Client: What is the target, and where is the site?

Consultant: It is a GCN5 family acetyltransferase, possibly just one domain of it. The site combines an exposed strand, a neighboring helix and a short loop. The structures and binding effects I describe are all computed, and none is measured.

Client: The target sequence is MEITTNTVSAKGIKFSLVESDREIARAYLYLMHNDLHQEPFGLLEDVYVAEDNRGRGLGTQLVKQVIQEAREQGCYKLIATSRKSRSKVHQLYTRLGFQEHGLEFRIDF

The starting minibinder is ELKEENSMEKIEAKPLPGGRYEVVVYIPLRDKNGRRLPLIMEIGAENAAEAAAVVAQQEEQAERRRRRQ

Co-folded model of the target and the binder:
Amino acid sequence: MEITTNTVSAKGIKFSLVESDREIARAYLYLMHNDLHQEPFGLLEDVYVAEDNRGRGLGTQLVKQVIQEAREQGCYKLIATSRKSRSKVHQLYTRLGFQEHGLEFRIDF
Amino acid sequence: ELKEENSMEKIEAKPLPGGRYEVVVYIPLRDKNGRRLPLIMEIGAENAAEAAAVVAQQEEQAERRRRRQ
């Protein structure tokens, strides 16, 4: 007996803020399609703001644009993850409309 | 302070190598020279026709906005 496998599609969108030829902030939105929904869902990952540029609202603007792009791409949901210790990130996501929904489980290789 | 809108405009779009395209949106934050910061989105496309269609759509919308100004 064999496990059947089928390919599903995904694509990524990188968001970059560049100042003086340097990437000072970035985030990634991954769009996932499967056969359970006609609409994709989004995954927001790897939000980063360069340390010397924090406090300028760059993270807020990145995440706002990710949310808008997920809507424009027709996503039925957008998932964002963050470490338990990152309370400022949790506050940002809540302020922008995310709700605490579930737990992230991680295996490191 | 600046008002933020969900209708913030995508201003520039062009195809990139490898079946991707680039869209630039100017956010309501400014660099040290007072210019609005560009947010660059690099988006994959499944084929050249799809990439070209996205670029054409974005360019047409940007042109309409310039005419209204």
């Amino acid at each position: 007996m064999e496990i059947t496998t089928n390919t599903v599609s995904a694509k990524g969108i990188k968001f970059s803020l560049v100042e003086s030829d340097r990437e000072i902030a970035r985030a990634y939105l991954y769009l996932m399609h499967n056969d359970l929904h006609q609409e994709p869902f989004g995954l927001l990952e790897d939000v980063y703001v360069a340390e010397d540029n924090r406090g300028r609202g760059l993270g807020t603007q990145l995440v706002k644009q990710v949310i808008q792009e997920a809507r424009e791409q027709g996503c039925y949901k957008l998932i964002a993850t963050s470490r338990k210790s990152r309370s400022k990130v949790h506050q940002l996501y809540t302020r922008l409309g995310f709700q605490e929904h579930g737990l992230e489980f991680r295996i490191d290789f | 302070e600046l008002k933020e809108e969900n209708s913030m405009e995508k201003i520039e779009a062009k195809p990139l190598p490898g079946g991707r395209y680039e869209v630039v949106v100017y956010i309501p934050l400014r660099d040290k020279n007072g210019r609005r910061l560009p947010l660059i989105m690099e988006i994959g496309a499944e084929n050249a026709a799809e990439a070209a269609a996205v670029v054409a759509q974005q360019e047409e919308q940007a042109e309409r906005r310039r005419r209204r100004q």

What does the binder mutant E4Y/D31R do?

Consultant: Predicted affinity is lower. It puts an aromatic ring in the opening loop and reverses a charge in strand 2. Neither the start nor this mutant has a dependable pose, so contacts cannot explain the drop.

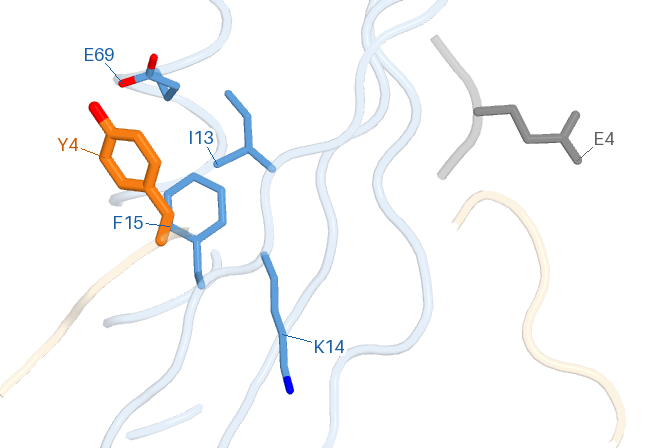
E4Y near target I13, K14, F15 and E69, with the old binder laid onto the new pose, the old side chain gray, the new one orange and target residues blue. These views use one predicted model apiece and draw its polar contacts as dashes; some don't hold up in repeat predictions, and the text doesn't count them.

Client: What about M41G/G44E, in strand 3?

Consultant: The modelled interface deteriorates. Swapping methionine for glycine removes a hydrophobic side chain and may loosen the strand, while position 44 gains a charge. With the pose still uncertain, the cause is unclear.

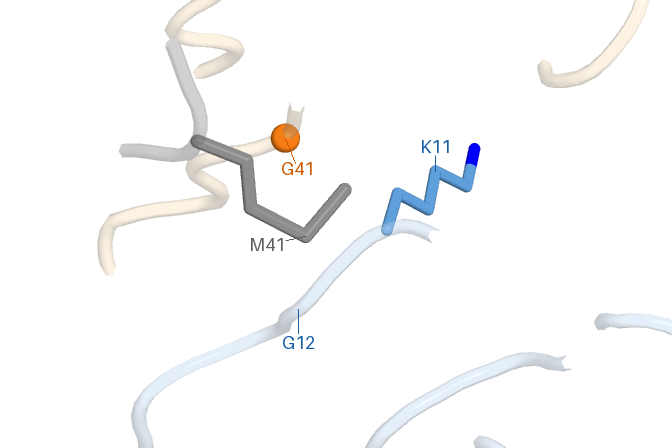
M41G near target K11 and G12, with the old binder overlaid on the new pose.

Client: And E4N/N6V?

Consultant: Predicted affinity is about the same. The opening loop loses a charge and gains a small hydrophobic group, but the binder finds no settled position.

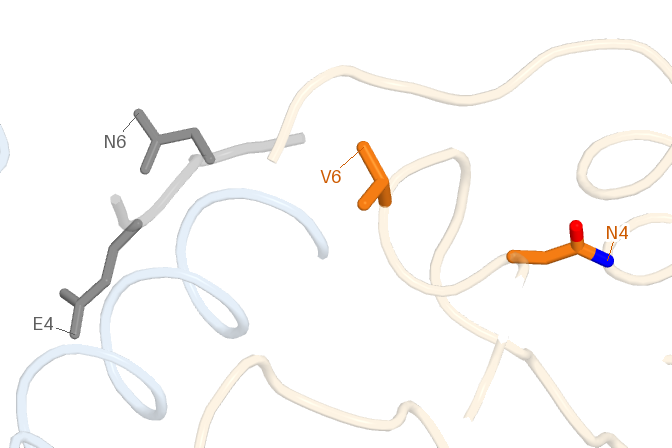
E4N/N6V with the old binder overlaid on the new pose and no target residue near enough to draw.

Client: How does I40L/E42Y fare?

Consultant: It is computed to be roughly neutral. Reshaping one hydrophobic side chain on strand 3 and replacing an acid with a ring leaves the placement unresolved.

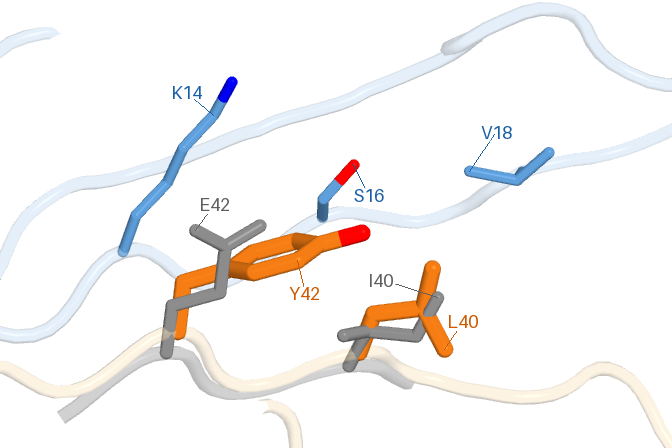
I40L/E42Y with target K14, S16 and V18.

Client: What happens with S7Q/M8T?

Consultant: The modelled interface is essentially unchanged. Both new residues in the opening loop can form hydrogen bonds, but no reliable pose emerges to give them partners.

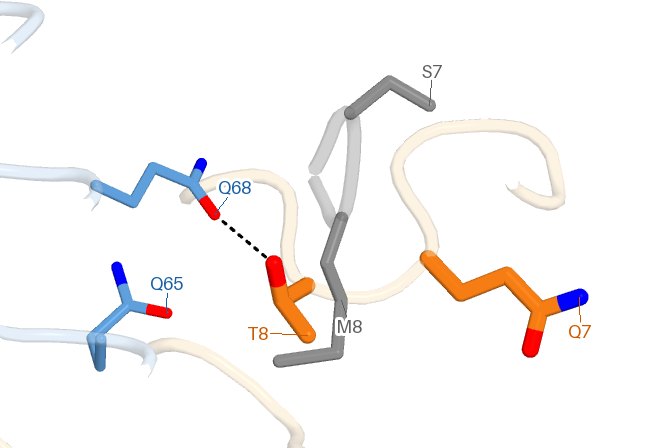
S7Q/M8T with target Q65 and Q68.

Client: And D31T/L37E?

Consultant: That pair is computed to be unfavorable. Strand 2 loses an acid, and strand 3 gains one in place of a leucine. The pose is too uncertain to say which matters.

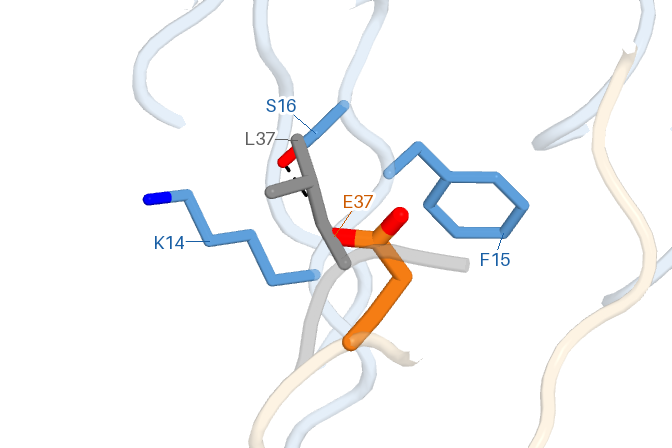
L37E near target K14, F15 and S16, with the old binder overlaid on the new pose.

Client: What of E4L/R30K?

Consultant: Predicted affinity hardly moves. The loop becomes more hydrophobic and strand 2 keeps its positive charge, with docking still undefined.

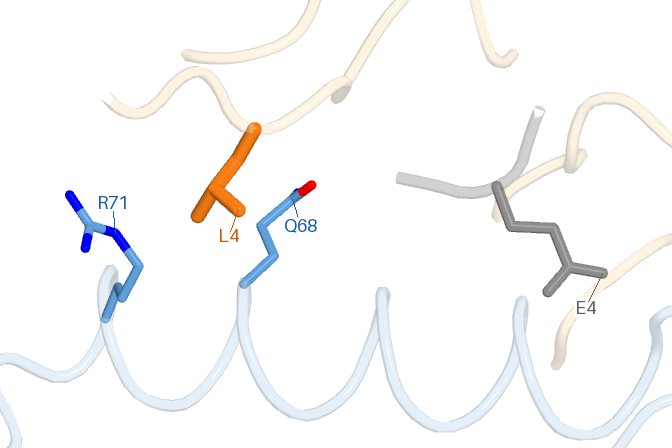
E4L near target Q68 and R71, with the old binder overlaid on the new pose.

Client: And E4R/R30Y at the same positions?

Consultant: The modelled interface stays much as it is. Reversing the loop charge and making position 30 aromatic yields no trustworthy contacts.

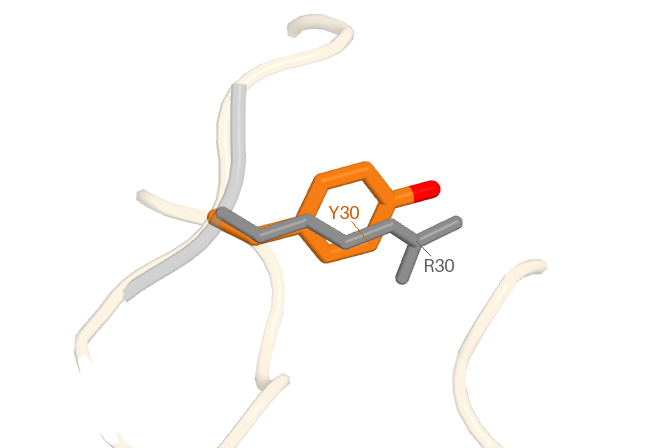
R30Y, with no target residue near enough to draw.

Client: What does E4K/L37P do?

Consultant: It gives lower predicted affinity. Proline lacks a backbone NH and could disturb strand 3, though that is conjecture given the charge reversal at position 4 and the unsettled pose. The start remains the running best.

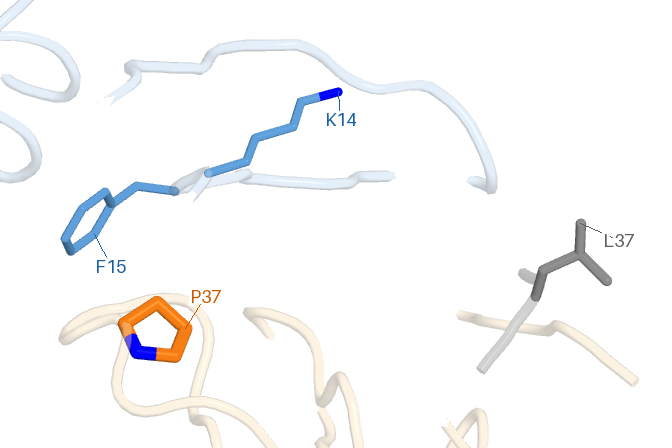
L37P near target K14 and F15, with the old binder overlaid on the new pose.

Client: How about P38R/Q58H?

Consultant: The modelled interface improves greatly, and this becomes the running best. A defined pose appears, in which binder R38, on strand 3, makes a backbone-to-backbone hydrogen bond with target V18 and a salt bridge with target D21. Binder H58, on the helix, hydrogen bonds to target E69.

Replacing proline restores a backbone NH, which plausibly lets strand 3 pair with the target's strand. The histidine may anchor the helix alongside, so neither mutation can take sole credit.

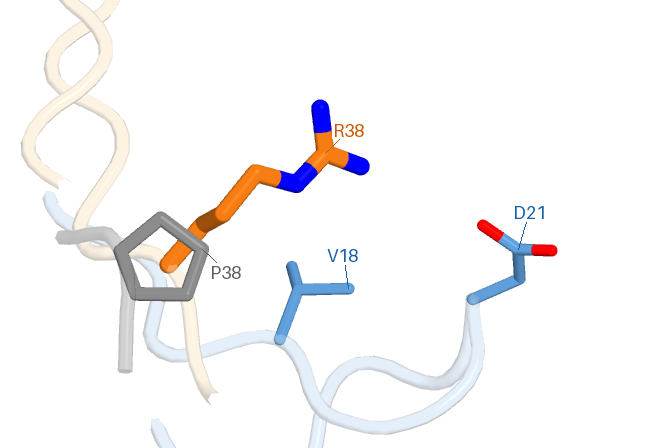
P38R with target V18 and D21.

Client: On that design, what does E1Q/L37M do?

Consultant: Predicted affinity is far lower. Binder E1 only grazes target R56, and Q1 has no steady partner. On strand 3, binder L37 rests against target E19, whereas M37 lies against target L58.

Elsewhere, binder I27 meets target L17 and Q61, and binder P28 also meets that glutamine. Binder L2 leaves target L58 and Q61, and the salt bridge from binder D31 to target R56 breaks. The new packing may not make up for that bridge.

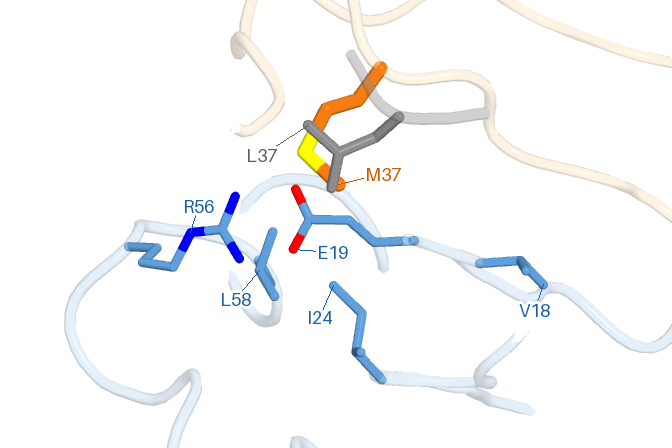
L37M with target V18, E19, I24, R56 and L58.

Client: And R35Q/R38Y?

Consultant: This is computed to be about neutral, so it is not carried forward. Binder R35, on strand 3, forms a salt bridge with target E19 but sits near the like-charged target R56. Q35 only brushes them, perhaps shedding attraction and repulsion together. Binder Y38 loses the bridge to target D21 but keeps the backbone bond to target V18, suggesting that the backbone matters more here than the charge.

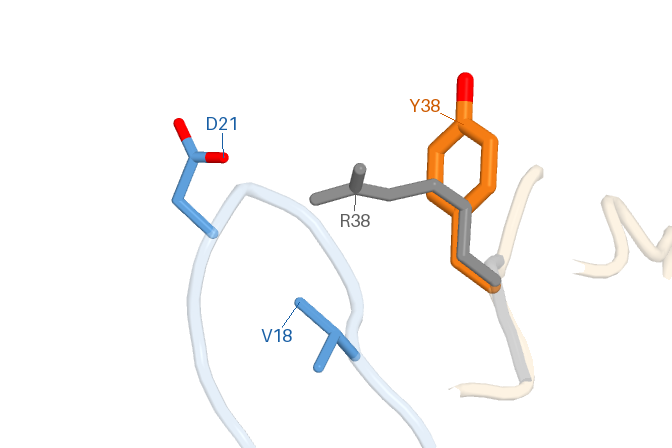
R38Y with target V18 and D21.

Client: What about V54M/Q57S, in the binder helix?

Consultant: The modelled interface deteriorates sharply. Position 54 just skims target K11 with either side chain. Binder Q57 hydrogen bonds to target Q73 and the backbone of target E72, while S57 holds neither, probably because serine is too short.

Binder L39 gains packing on target F15, but binder L2 leaves target L58 and Q61, and binder R64 loses its salt bridge to target E72. The helix seems to lose much of its grip.

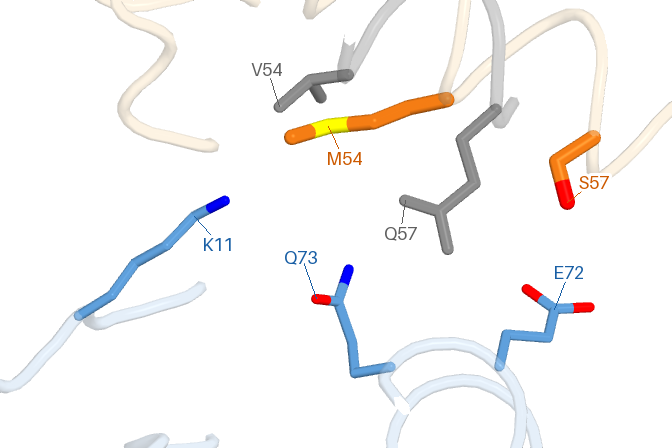
V54M/Q57S with target K11, E72 and Q73.

Client: How does I40R/Q61E fare?

Consultant: It is computed to be strongly unfavorable. Binder R40 keeps the backbone pairing with target S16 but gives up isoleucine's hydrophobic contact with target V18. On the helix, binder Q61 lies against target E72, so E61 brings negative charges together. Either change could be costly.

As with E1Q/L37M, binder I27 and P28 gain contacts, while binder L2 lets go and binder D31 loses its bridge to target R56.

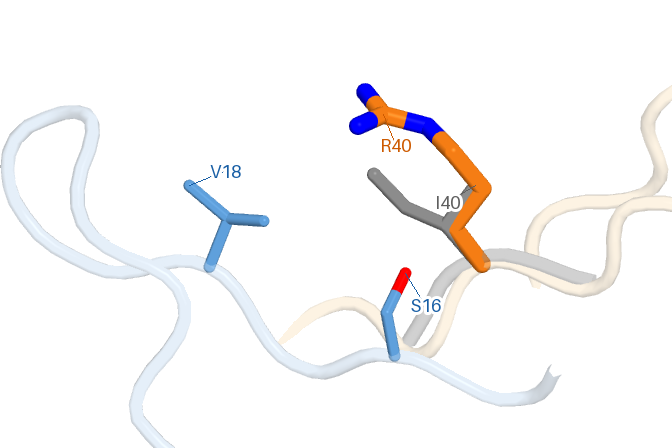
I40R with target S16 and V18.

Client: And G44P/A49E?

Consultant: Predicted affinity is higher, making this the running best. Binder G44, on strand 3, hardly reaches target K11 and G12, whereas P44 sits against both. Its ring may fill that gap and stiffen the strand's end. Helix position 49 has no steady target contact before or after, although an indirect contribution remains possible.

Binder R30 gains a backbone hydrogen bond to target Q61, and binder K32 bonds to the backbone of target G55. Binder L2 leaves target L58 and Q61, and binder Q57 loses its bond to target Q73, so those contacts appear dispensable.

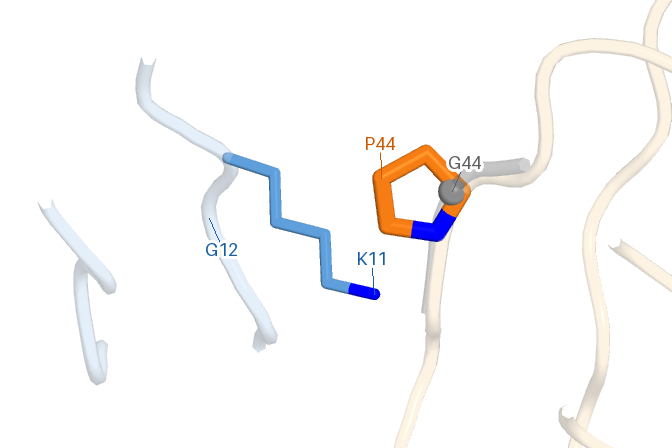
G44P with target K11 and G12.

Client: With those mutations kept, what does R35K/R38Y do?

Consultant: The modelled interface deteriorates markedly. Binder K35 keeps the positive charge but not arginine's salt bridge to target E19. Binder Y38 retains the backbone bond to target V18 and adds packing there. The new hydrogen bonds from binder R30 and K32 vanish, as does the bridge from binder R64 to target E72.

R35Q/R38Y is tolerated in the earlier design, so the cost may come from the lysine or the changed background, rather than simply from losing arginine.

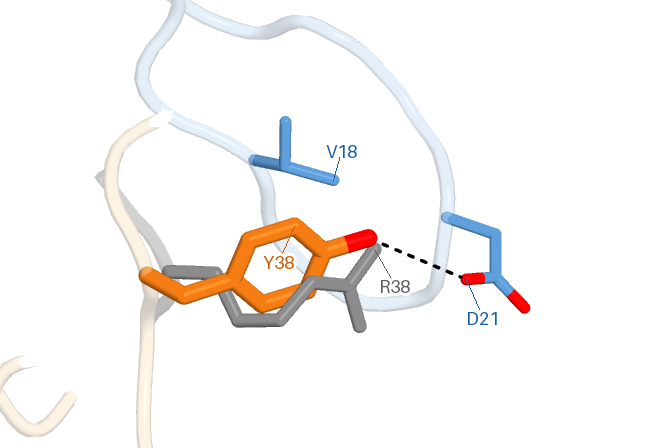
R38Y with target V18 and D21.

Client: What about R35Y/I43L?

Consultant: Predicted affinity is much lower. Binder Y35 trades the salt bridge for packing against target L17, E19, I24 and L58. Farther along strand 3, binder I43 touches target I13, but L43 has no lasting contact. The binder adopts a different pose, so the ring's extra packing may come at the expense of the overall fit.

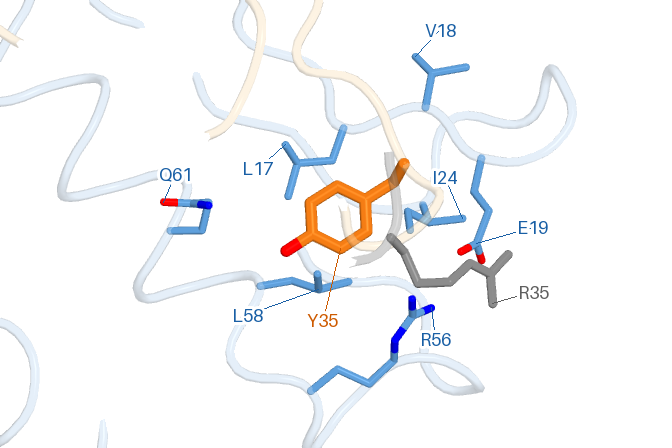
R35Y with target L17, V18, E19, I24, R56, L58 and Q61, and the old binder overlaid on the new pose.

Client: And I40V/R64S?

Consultant: The pair is computed to be highly unfavorable. Binder V40 preserves both the backbone bond to target S16 and the packing on target V18. On the helix, binder S64 cannot replace arginine's salt bridge to target E72, making it the likelier cause, though it is not tested alone.

The pose shifts. Binder I27 meets target L17 and Q61, and binder L29 also reaches that glutamine, while binder R30, D31 and K32 lose their bonds to target Q61, R56 and G55, respectively.

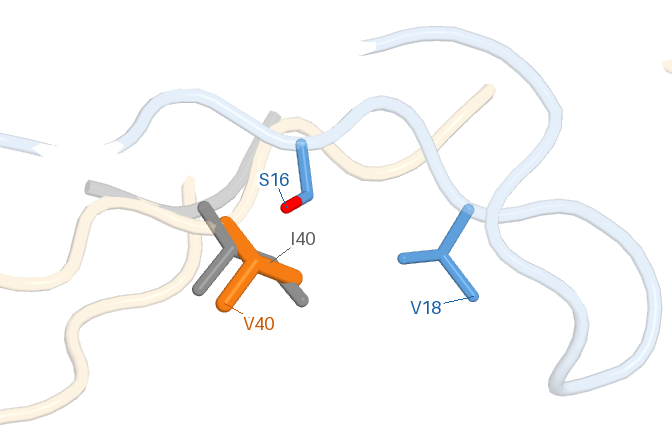
I40V with target S16 and V18.

Client: What does D31G/R68Q do?

Consultant: The modelled interface deteriorates severely. Binder D31, on strand 2, lies against target R56 and pairs with its charge. G31 does neither, and the pose changes. Helix position 68 has no steady target contact in either form, so the lost aspartate is the more plausible explanation.

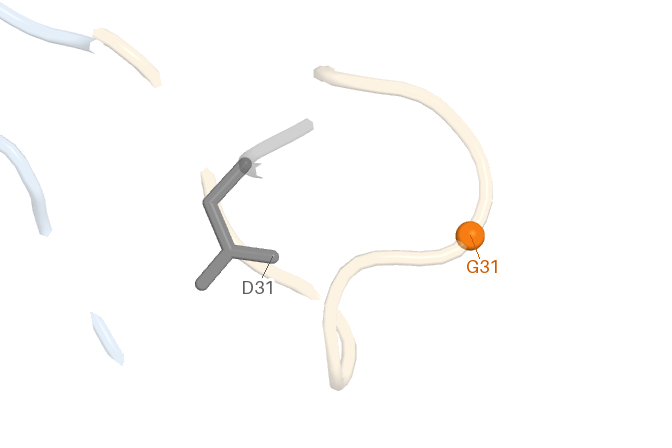
D31G with the old binder overlaid on the new pose and no target residue near enough to draw.

Client: Which design is best overall?

Consultant: The one carrying P38R/G44P/A49E/Q58H. Its predicted affinity is far higher than the start's, and its interface is modelled with confidence. Its sequence is ELKEENSMEKIEAKPLPGGRYEVVVYIPLRDKNGRRLRLIMEIPAENAEEAAAVVAQHEEQAERRRRRQ

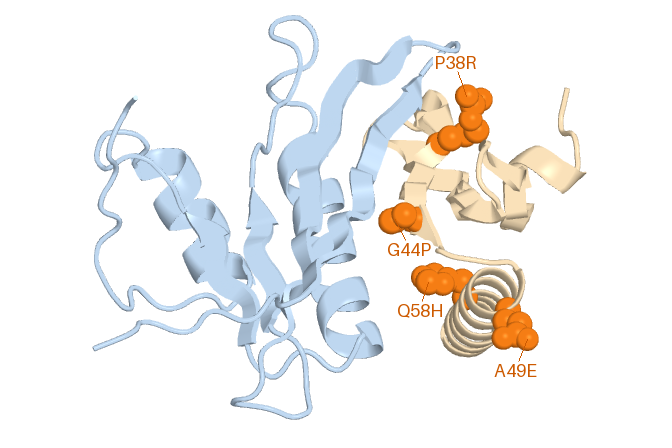
The final complex, with the target pale blue, the binder pale orange and side chains that differ from the start as orange spheres.

Client: So what does this target want from a binder?

Consultant: The predictions favor a strand that pairs with the target's own, with binder positions 38, 40 and 42 bonding backbone to backbone with target V18, S16 and K14. Position 38 can make that bond as arginine or tyrosine, and proline is best avoided there, although it suits position 44, against target K11 and G12. Hydrophobic side chains line the pairing: binder L39 on target F15, L17 and Q65, binder I40 on target V18, binder M41 on target F15, and binder I43 on target I13.

At one end, the models favor an acid at binder 31 facing target R56, flanked by hydrogen bonds from binder R30 and K32, with binder R35 and L37 against target E19. On the binder helix, they favor long polar or basic side chains: H58 toward target E69, and Q57, neutral Q61 and R64 around target E72.

They disfavor mutants that put an acid beside target E72, shorten binder 57 or 64, remove the acid at binder 31, or gain packing while displacing the pose. Because the mutations come in pairs, these preferences for individual positions remain inferences.